The starting design is a 63-residue minibinder modelled with two helices lying against an HxlR-family transcriptional regulator from Alphaproteobacteria. All structures and effects on binding described here come from computational prediction, not from laboratory tests.

Target: MIISLSQYGTLRFNELKRNLGISQRMLSRTLRELERDGLVNRTYHPTIPPKVEYNLTSMGESFREPVNALGQWALENLVTIDAARETYDAAAEANAS

Starting design: SSALARRKQKAGQKFLNGFFDSLRRAVDASEEESEKKKKKKKEKIQRIQNKFMVLFVLIFKNQ

Folding the sequences together gives this model.
Amino acid sequence: MIISLSQYGTLRFNELKRNLGISQRMLSRTLRELERDGLVNRTYHPTIPPKVEYNLTSMGESFREPVNALGQWALENLVTIDAARETYDAAAEANAS
Amino acid sequence: SSALARRKQKAGQKFLNGFFDSLRRAVDASEEESEKKKKKKKEKIQRIQNKFMVLFVLIFKNQ
């Protein structure tokens, strides 16, 4: 079975797997769990070779706004978080002495 | 732009990865639970993390 994200094909699936650091089995499981959650539709194409495609549902697409907001927030704040952690760690080191 | 979208994706994923790492550390710090039970909890956390990471890629696929 070739698992294909409709716009990216088999090659994009392998890039997704590498980017996430998870096995093909775990990626396939995750996509099935997202289908069970109602966030992803699974479509079987009886082509030669057979294809399975995944697309976001309407509820899945609604996650776009929260995801963009989180990404923007993270972009604006990760440097500050890192600095705060360094200050905390330095103070913890001083207090342990 | 698509560069900004990629930066947002990477930053959001980095934050969430750190968040889930903190959850796993909290599980490891439990003094009341067996190592087998801790392993099961961390596996559940990993499955939830995987869902978010896949959704991030699907959301940003056209950027």
């Amino acid at each position: 079975m070739i698992i294909s994200l409709s716009q990216y094909g088999t090659l994009r699936f392998n890039e997704l797997k590498r980017n996430l650091g998870i096995s093909q089995r775990m990626l396939s499981r995750t996509l099935r769990e997202l289908e069970r959650d109602g966030l992803v539709n699974r479509t079987y194409h009886p082509t030669i070779p057979p294809k399975v495609e995944y697309n976001l549902t309407s509820m899945g697409e609604s996650f776009r706004e929260p995801v963009n907001a989180l990404g923007q927030w993270a972009l604006e704040n990760l440097v500050t978080i890192d600095a705060a952690r360094e200050t905390y760690d330095a103070a913890a080191e001083a207090n342990a002495s | 732009s698509s560069a900004l979208a990629r930066r947002k994706q990477k930053a959001g994923q980095k934050f969430l990865n750190g968040f889930f790492d903190s959850l796993r550390r909290a599980v490891d710090a439990s003094e009341e639970e067996s190592e087998k039970k801790k392993k099961k909890k961390k596996e559940k956390i990993q499955r939830i993390q995987n869902k978010f990471m896949v959704l991030f890629v699907l959301i940003f696929k056209n950027q």

On the binder's first helix, Ala11, Phe15 and Leu16 cover a nonpolar stretch of the target that includes Leu70, Trp73, Ala74 and Leu75. The second helix lays Val54, Leu55, Phe56 and Ile59 across target Leu34, Phe63 and Val67, while binder Lys51 forms a salt bridge with target Asp37. Each variant is compared with the parent sequence, the best design up to that point.

The predicted outcome of V54I/F56L/I59Y is a large loss of binding. No reliable complex emerges. In the parent, binder Val54 rests on target Thr30 and Leu34, Phe56 on target Val67 and Leu70, and Ile59 on target Phe63, Arg64 and Val67. Reshaping three close-fitting side chains may spoil the fit, but their effects cannot be separated.

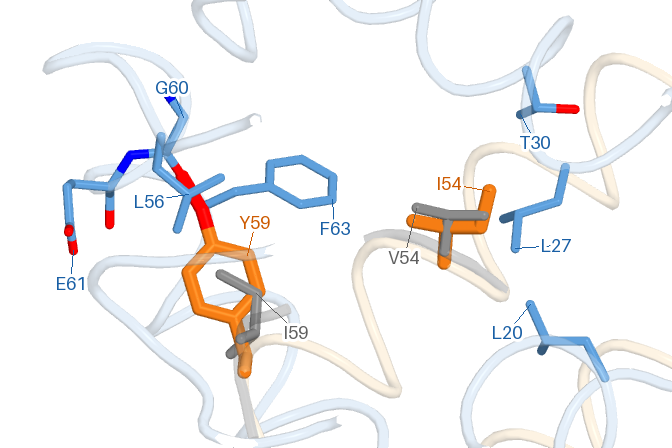
I59Y and V54I near target Leu27, Thr30, Leu56 and Phe63, with old side chains in gray, new ones in orange and target residues in blue. Only one of the repeated predictions is pictured each time, with dashes for its possible hydrogen bonds; the description keeps to bonds found in a majority of the models.

With L4M/N62H in place, predicted binding is about the same. Binder position 4 only grazes target Leu75 with either side chain. His62 reaches target Gly9, where asparagine had no stable contact, but this apparently adds little.

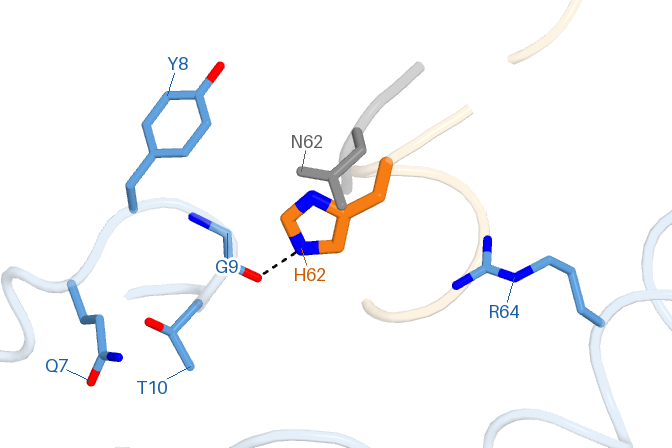
N62H beside target Tyr8, Gly9 and Arg64.

F15M/V54I/F56V is expected to bind far more weakly than the parent. The model finds no dependable placement. The variant removes two binder rings, Phe15 from target Leu70, Trp73, Leu78 and Ile81, and Phe56 from target Val67 and Leu70. Lost nonpolar coverage is a plausible cause, although V54I also appeared in the earlier large loss.

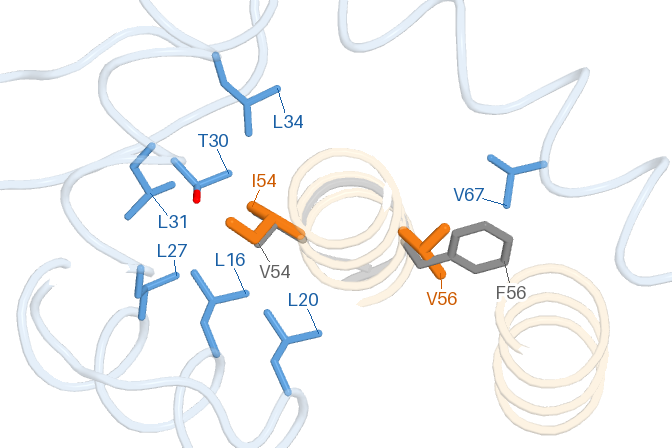
V54I and F56V with target Leu27, Thr30, Leu34 and Val67.

The computed effect of L16G is a large loss. Binder Leu16 packs against target Leu70, and the glycine variant has no convincing bound position. Glycine both removes that side chain and favors helices poorly, so packing and local structure may each suffer.

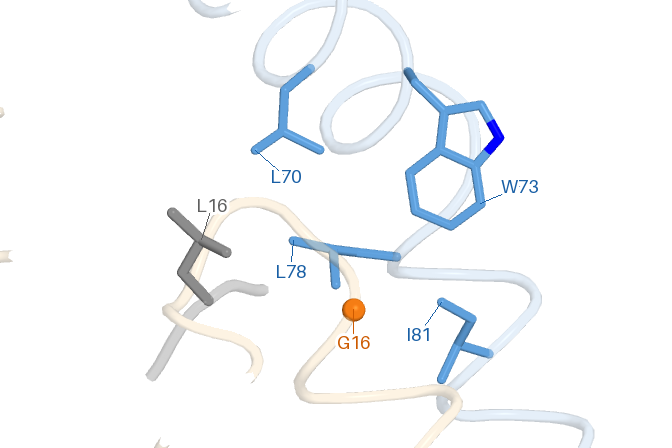
L16G, overlaid on the earlier design's pose, near target Leu70, Trp73, Leu78 and Ile81.

With K61L, modelled binding is stronger. Binder Lys61 had no lasting contact, whereas leucine settles against target Leu16, suggesting that a nonpolar side chain suits this patch better than a charged one. Binder Leu58 shifts from target Leu56 to target Leu16, and binder Gln13 gains a hydrogen bond to target Asn19. K61L joins the parent sequence.

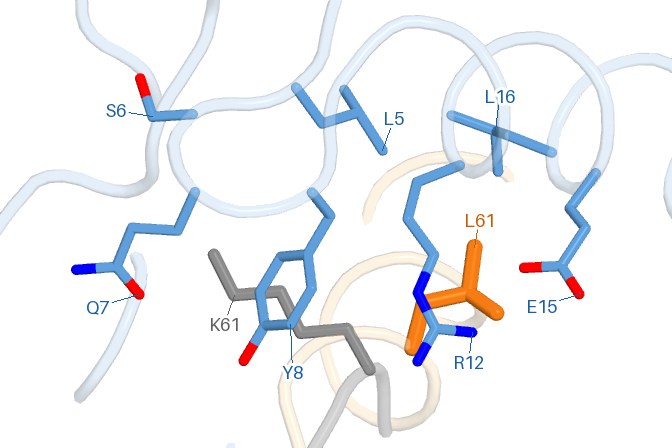
K61L among target Leu5, Tyr8, Glu15 and Leu16.

L58M is expected to bind about as well as the parent. Leucine touches target Leu5 and Leu16, while methionine keeps the latter and reaches target Val40 and Leu56. This looks like an even exchange of nonpolar contacts, and it is not kept.

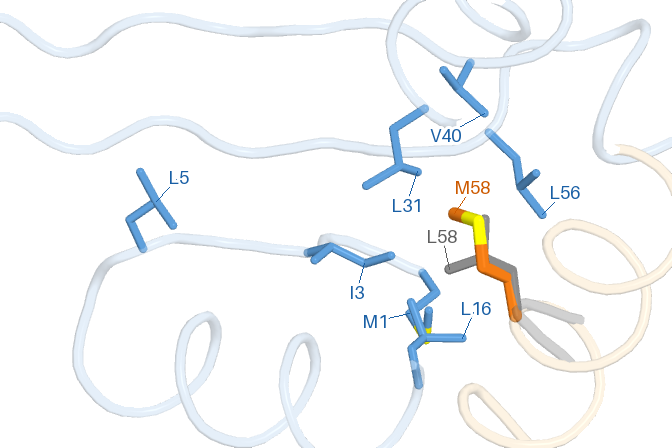
L58M with target Leu5, Leu16, Val40 and Leu56.

The predicted outcome of R47F/I59P is a loss. Phe47 relieves a like-charge encounter with target Arg29 and contacts target Met26, but gives up a salt bridge to target Glu33. Pro59 loses isoleucine's packing on target Val67 and its backbone hydrogen bond to target Arg64. Proline may also distort the helix, though either mutation could be responsible.

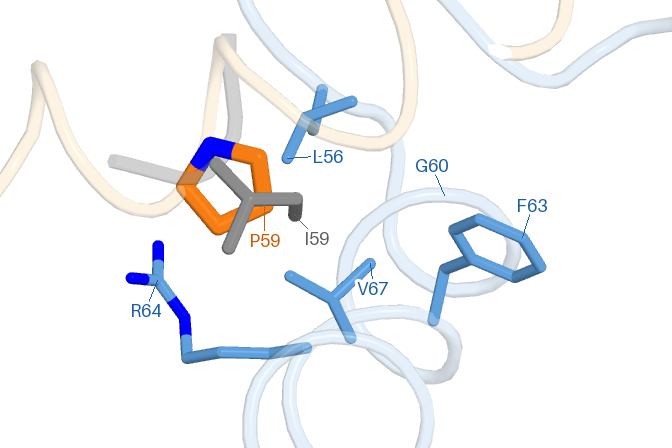
I59P near target Phe63, Arg64 and Val67.

With K8V/N50I/I59R, predicted binding is far weaker. No credible complex forms. In the parent, binder Lys8 lies along target Gly71, Gln72 and Leu75, Asn50 meets target Thr30, and Ile59 meets target Arg64 and Val67. Placing a positive charge beside that arginine is one possible cause among the three changes.

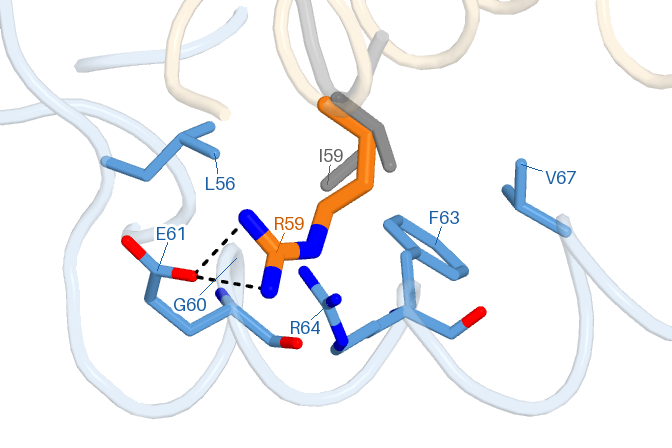
I59R near target Glu61, Phe63, Arg64 and Val67.

L55R is expected to bind far more weakly as well. Binder Leu55 sits against target Leu39 and Phe63, and with arginine the model cannot place the binder confidently. This single mutation suggests that the site does not accommodate a long, charged side chain, even with target Asp37 nearby.

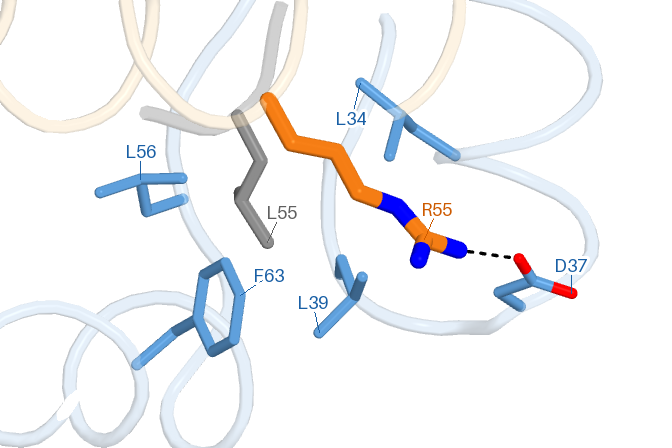
L55R among target Leu34, Asp37, Leu39 and Phe63.

The computed outcome of Q9M/N62T is an improvement. Binder position 9 only brushes target Asn19 before and after. Thr62 turns asparagine's faint contacts into packing on target Tyr8 and hydrogen bonds with target Tyr8 and Arg64, while binder Lys10 gains a hydrogen bond to target Asn19. Better anchoring of the helix end is a reasonable explanation, but N62T is not tested alone. Both mutations are carried forward.

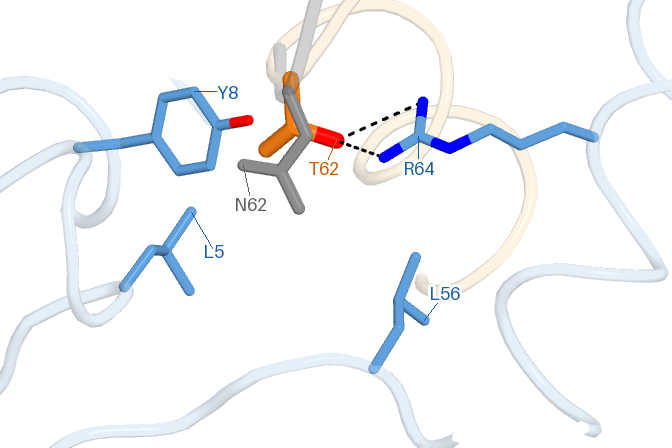
N62T with target Leu5, Tyr8, Leu56 and Arg64.

With R7S/I59Y, modelled binding is weaker. Ser7 still touches target Leu75, as arginine did. Tyr59 extends isoleucine's contacts to target Leu56 and Glu61 and hydrogen-bonds to the backbone of target Gly60. However, binder residues 59 and 62 both lose backbone hydrogen bonds to target Arg64, so the larger ring may displace the helix end. A contribution from R7S remains possible.

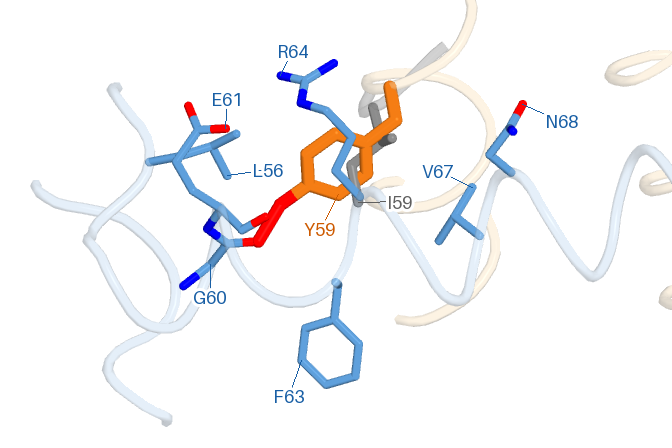
I59Y near target Leu56, Gly60, Glu61 and Arg64.

Q13K/L58M is expected to match the parent. Lys13 retains glutamine's hydrogen bond to the backbone of target Asn19. Met58 leaves target Leu5 and spreads over target Leu11, Val40, Tyr54, Asn55 and Leu56, but binder Lys51 and Val54 lose some packing, perhaps offsetting this. Neither mutation is kept.

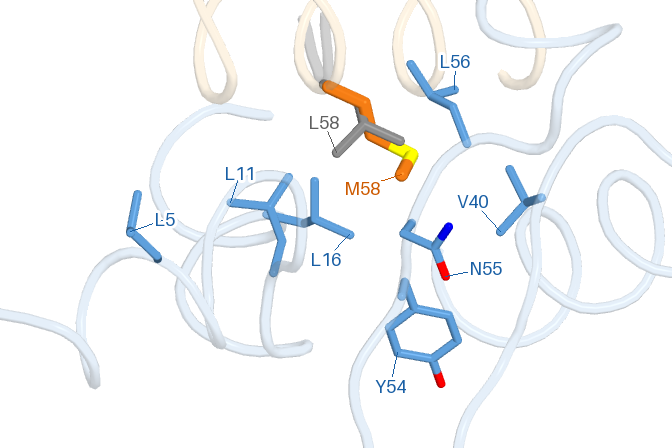
L58M with target Leu11, Val40, Tyr54, Asn55 and Leu56.

Q13K/S22G/R24K produces essentially no change in predicted binding. Lys13 bonds to the side chain of target Asn19 as well as its backbone, while binder Lys10 loses its bond to that residue. Binder positions 22 and 24 make no persistent target contact in either form.

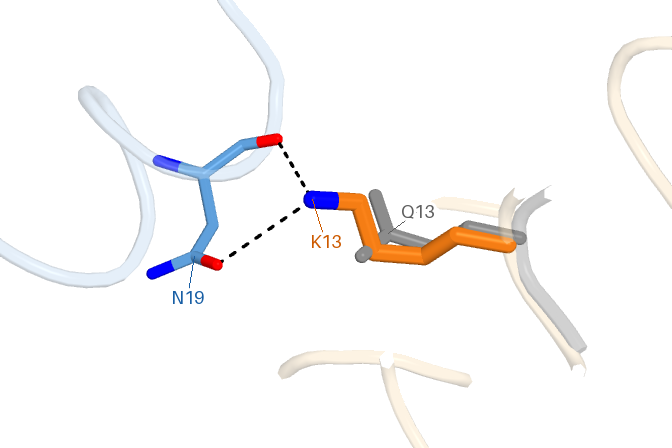
Q13K beside target Asn19.

With M53L/F56L/L58M, predicted binding is stronger. Binder position 53 still only skims target Leu20. Binder Leu56 keeps the contact with target Val67 but loses target Leu70. Met58 gives up target Leu5 and fits among target Leu11, Leu16, Val40, Tyr54, Asn55 and Leu56, and binder Arg6 and Met9 engage target Asn19. Since L58M gave no gain in earlier variants, the benefit may depend on its companions, perhaps because a smaller residue 56 lets the helix settle. F56L is evidently tolerated in this setting, and all three mutations enter the parent sequence.

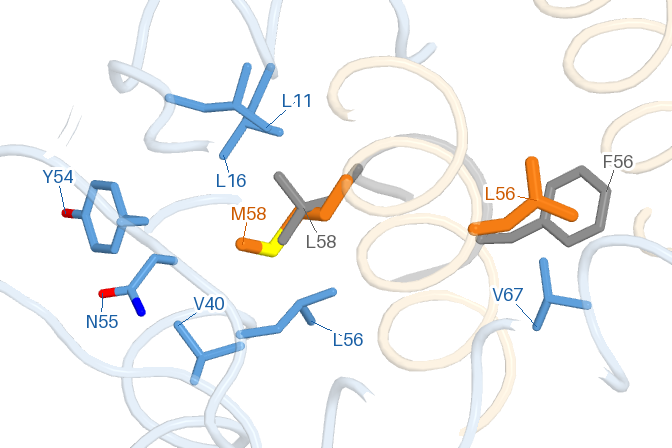
L58M and F56L with target Leu11, Leu16, Val40, Tyr54 and Val67.

Q13K/S22G is expected to bind about as well as this parent. Lys13 again preserves the bond to the backbone of target Asn19, and binder position 22 remains out of contact. Binder Gln63 gains a hydrogen bond to target Arg64, while binder Val54 loses target Leu20 and Leu27. The parent is retained.

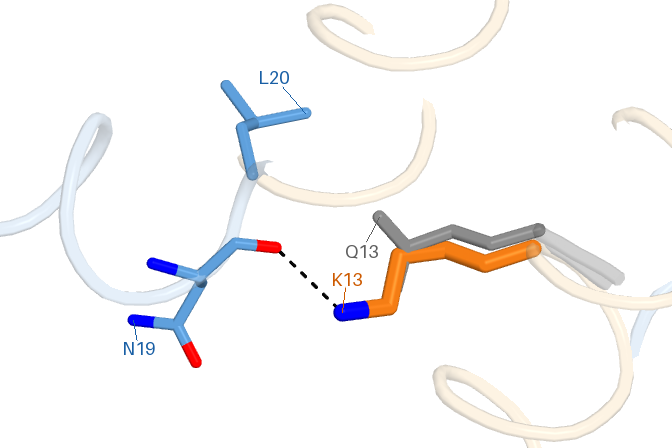
Q13K near target Asn19 and Leu20.

The predicted outcome of R7K/N50E/I59M is a large loss. Lys7 loosens arginine's contact with target Leu75, and Glu50 only grazes target Ile22 and Thr30, where asparagine packed. Met59 retains isoleucine's contacts and adds target Leu56. These modest shifts do not fully explain the size of the loss.

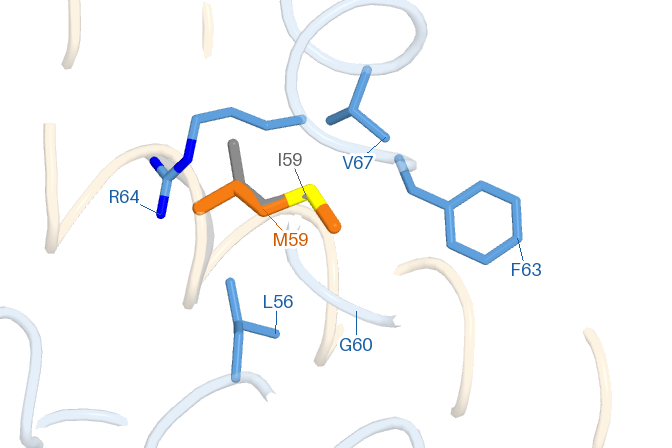
I59M with target Leu56, Phe63, Arg64 and Val67.

The best design overall carries Q9M/M53L/F56L/L58M/K61L/N62T. It has a confidently modelled interface and is predicted to bind far better than the starting design.

Final design: SSALARRKMKAGQKFLNGFFDSLRRAVDASEEESEKKKKKKKEKIQRIQNKFLVLLVMIFLTQ

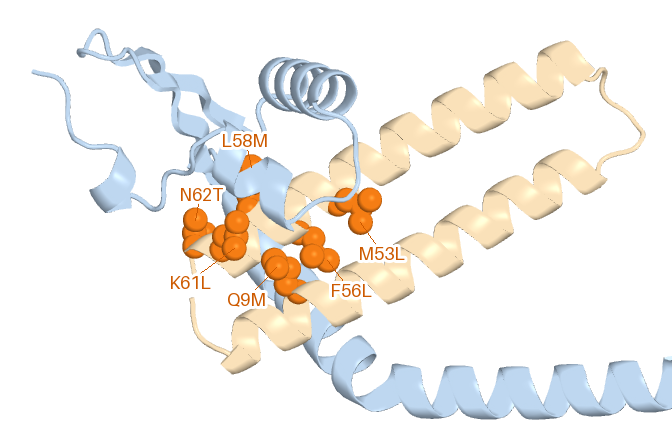
The whole final complex, with the target in pale blue, the binder in pale orange and side chains that differ from the start as orange spheres.

For this target, the predictions favor a nonpolar face spanning both binder helices. Single mutations give the clearest support to leucines at binder position 16, against target Leu70, at 55, against target Leu39 and Phe63, and at 61, which ends up by target Leu11 and Asn19. The favored design also keeps Phe15 against target Trp73, compact Val54 against target Thr30 and Leu34, and Ile59 against target Phe63 and Val67. Binder position 58 accepts leucine or methionine, and 56 accepts phenylalanine or, alongside M53L/L58M, leucine. Around this face, the models favor Thr62 hydrogen-bonded to target Arg64, a donor at binder position 13 for target Asn19, and salt bridges from binder Lys14 and Lys51 to target Asp82 and Asp37.

The predictions argue against glycine at binder position 16 and arginine at 55. They also suggest caution with replacing Val54 or Ile59, since every variant doing so fares worse, although always in company with other mutations. A wider spread of contacts does not by itself improve predicted binding.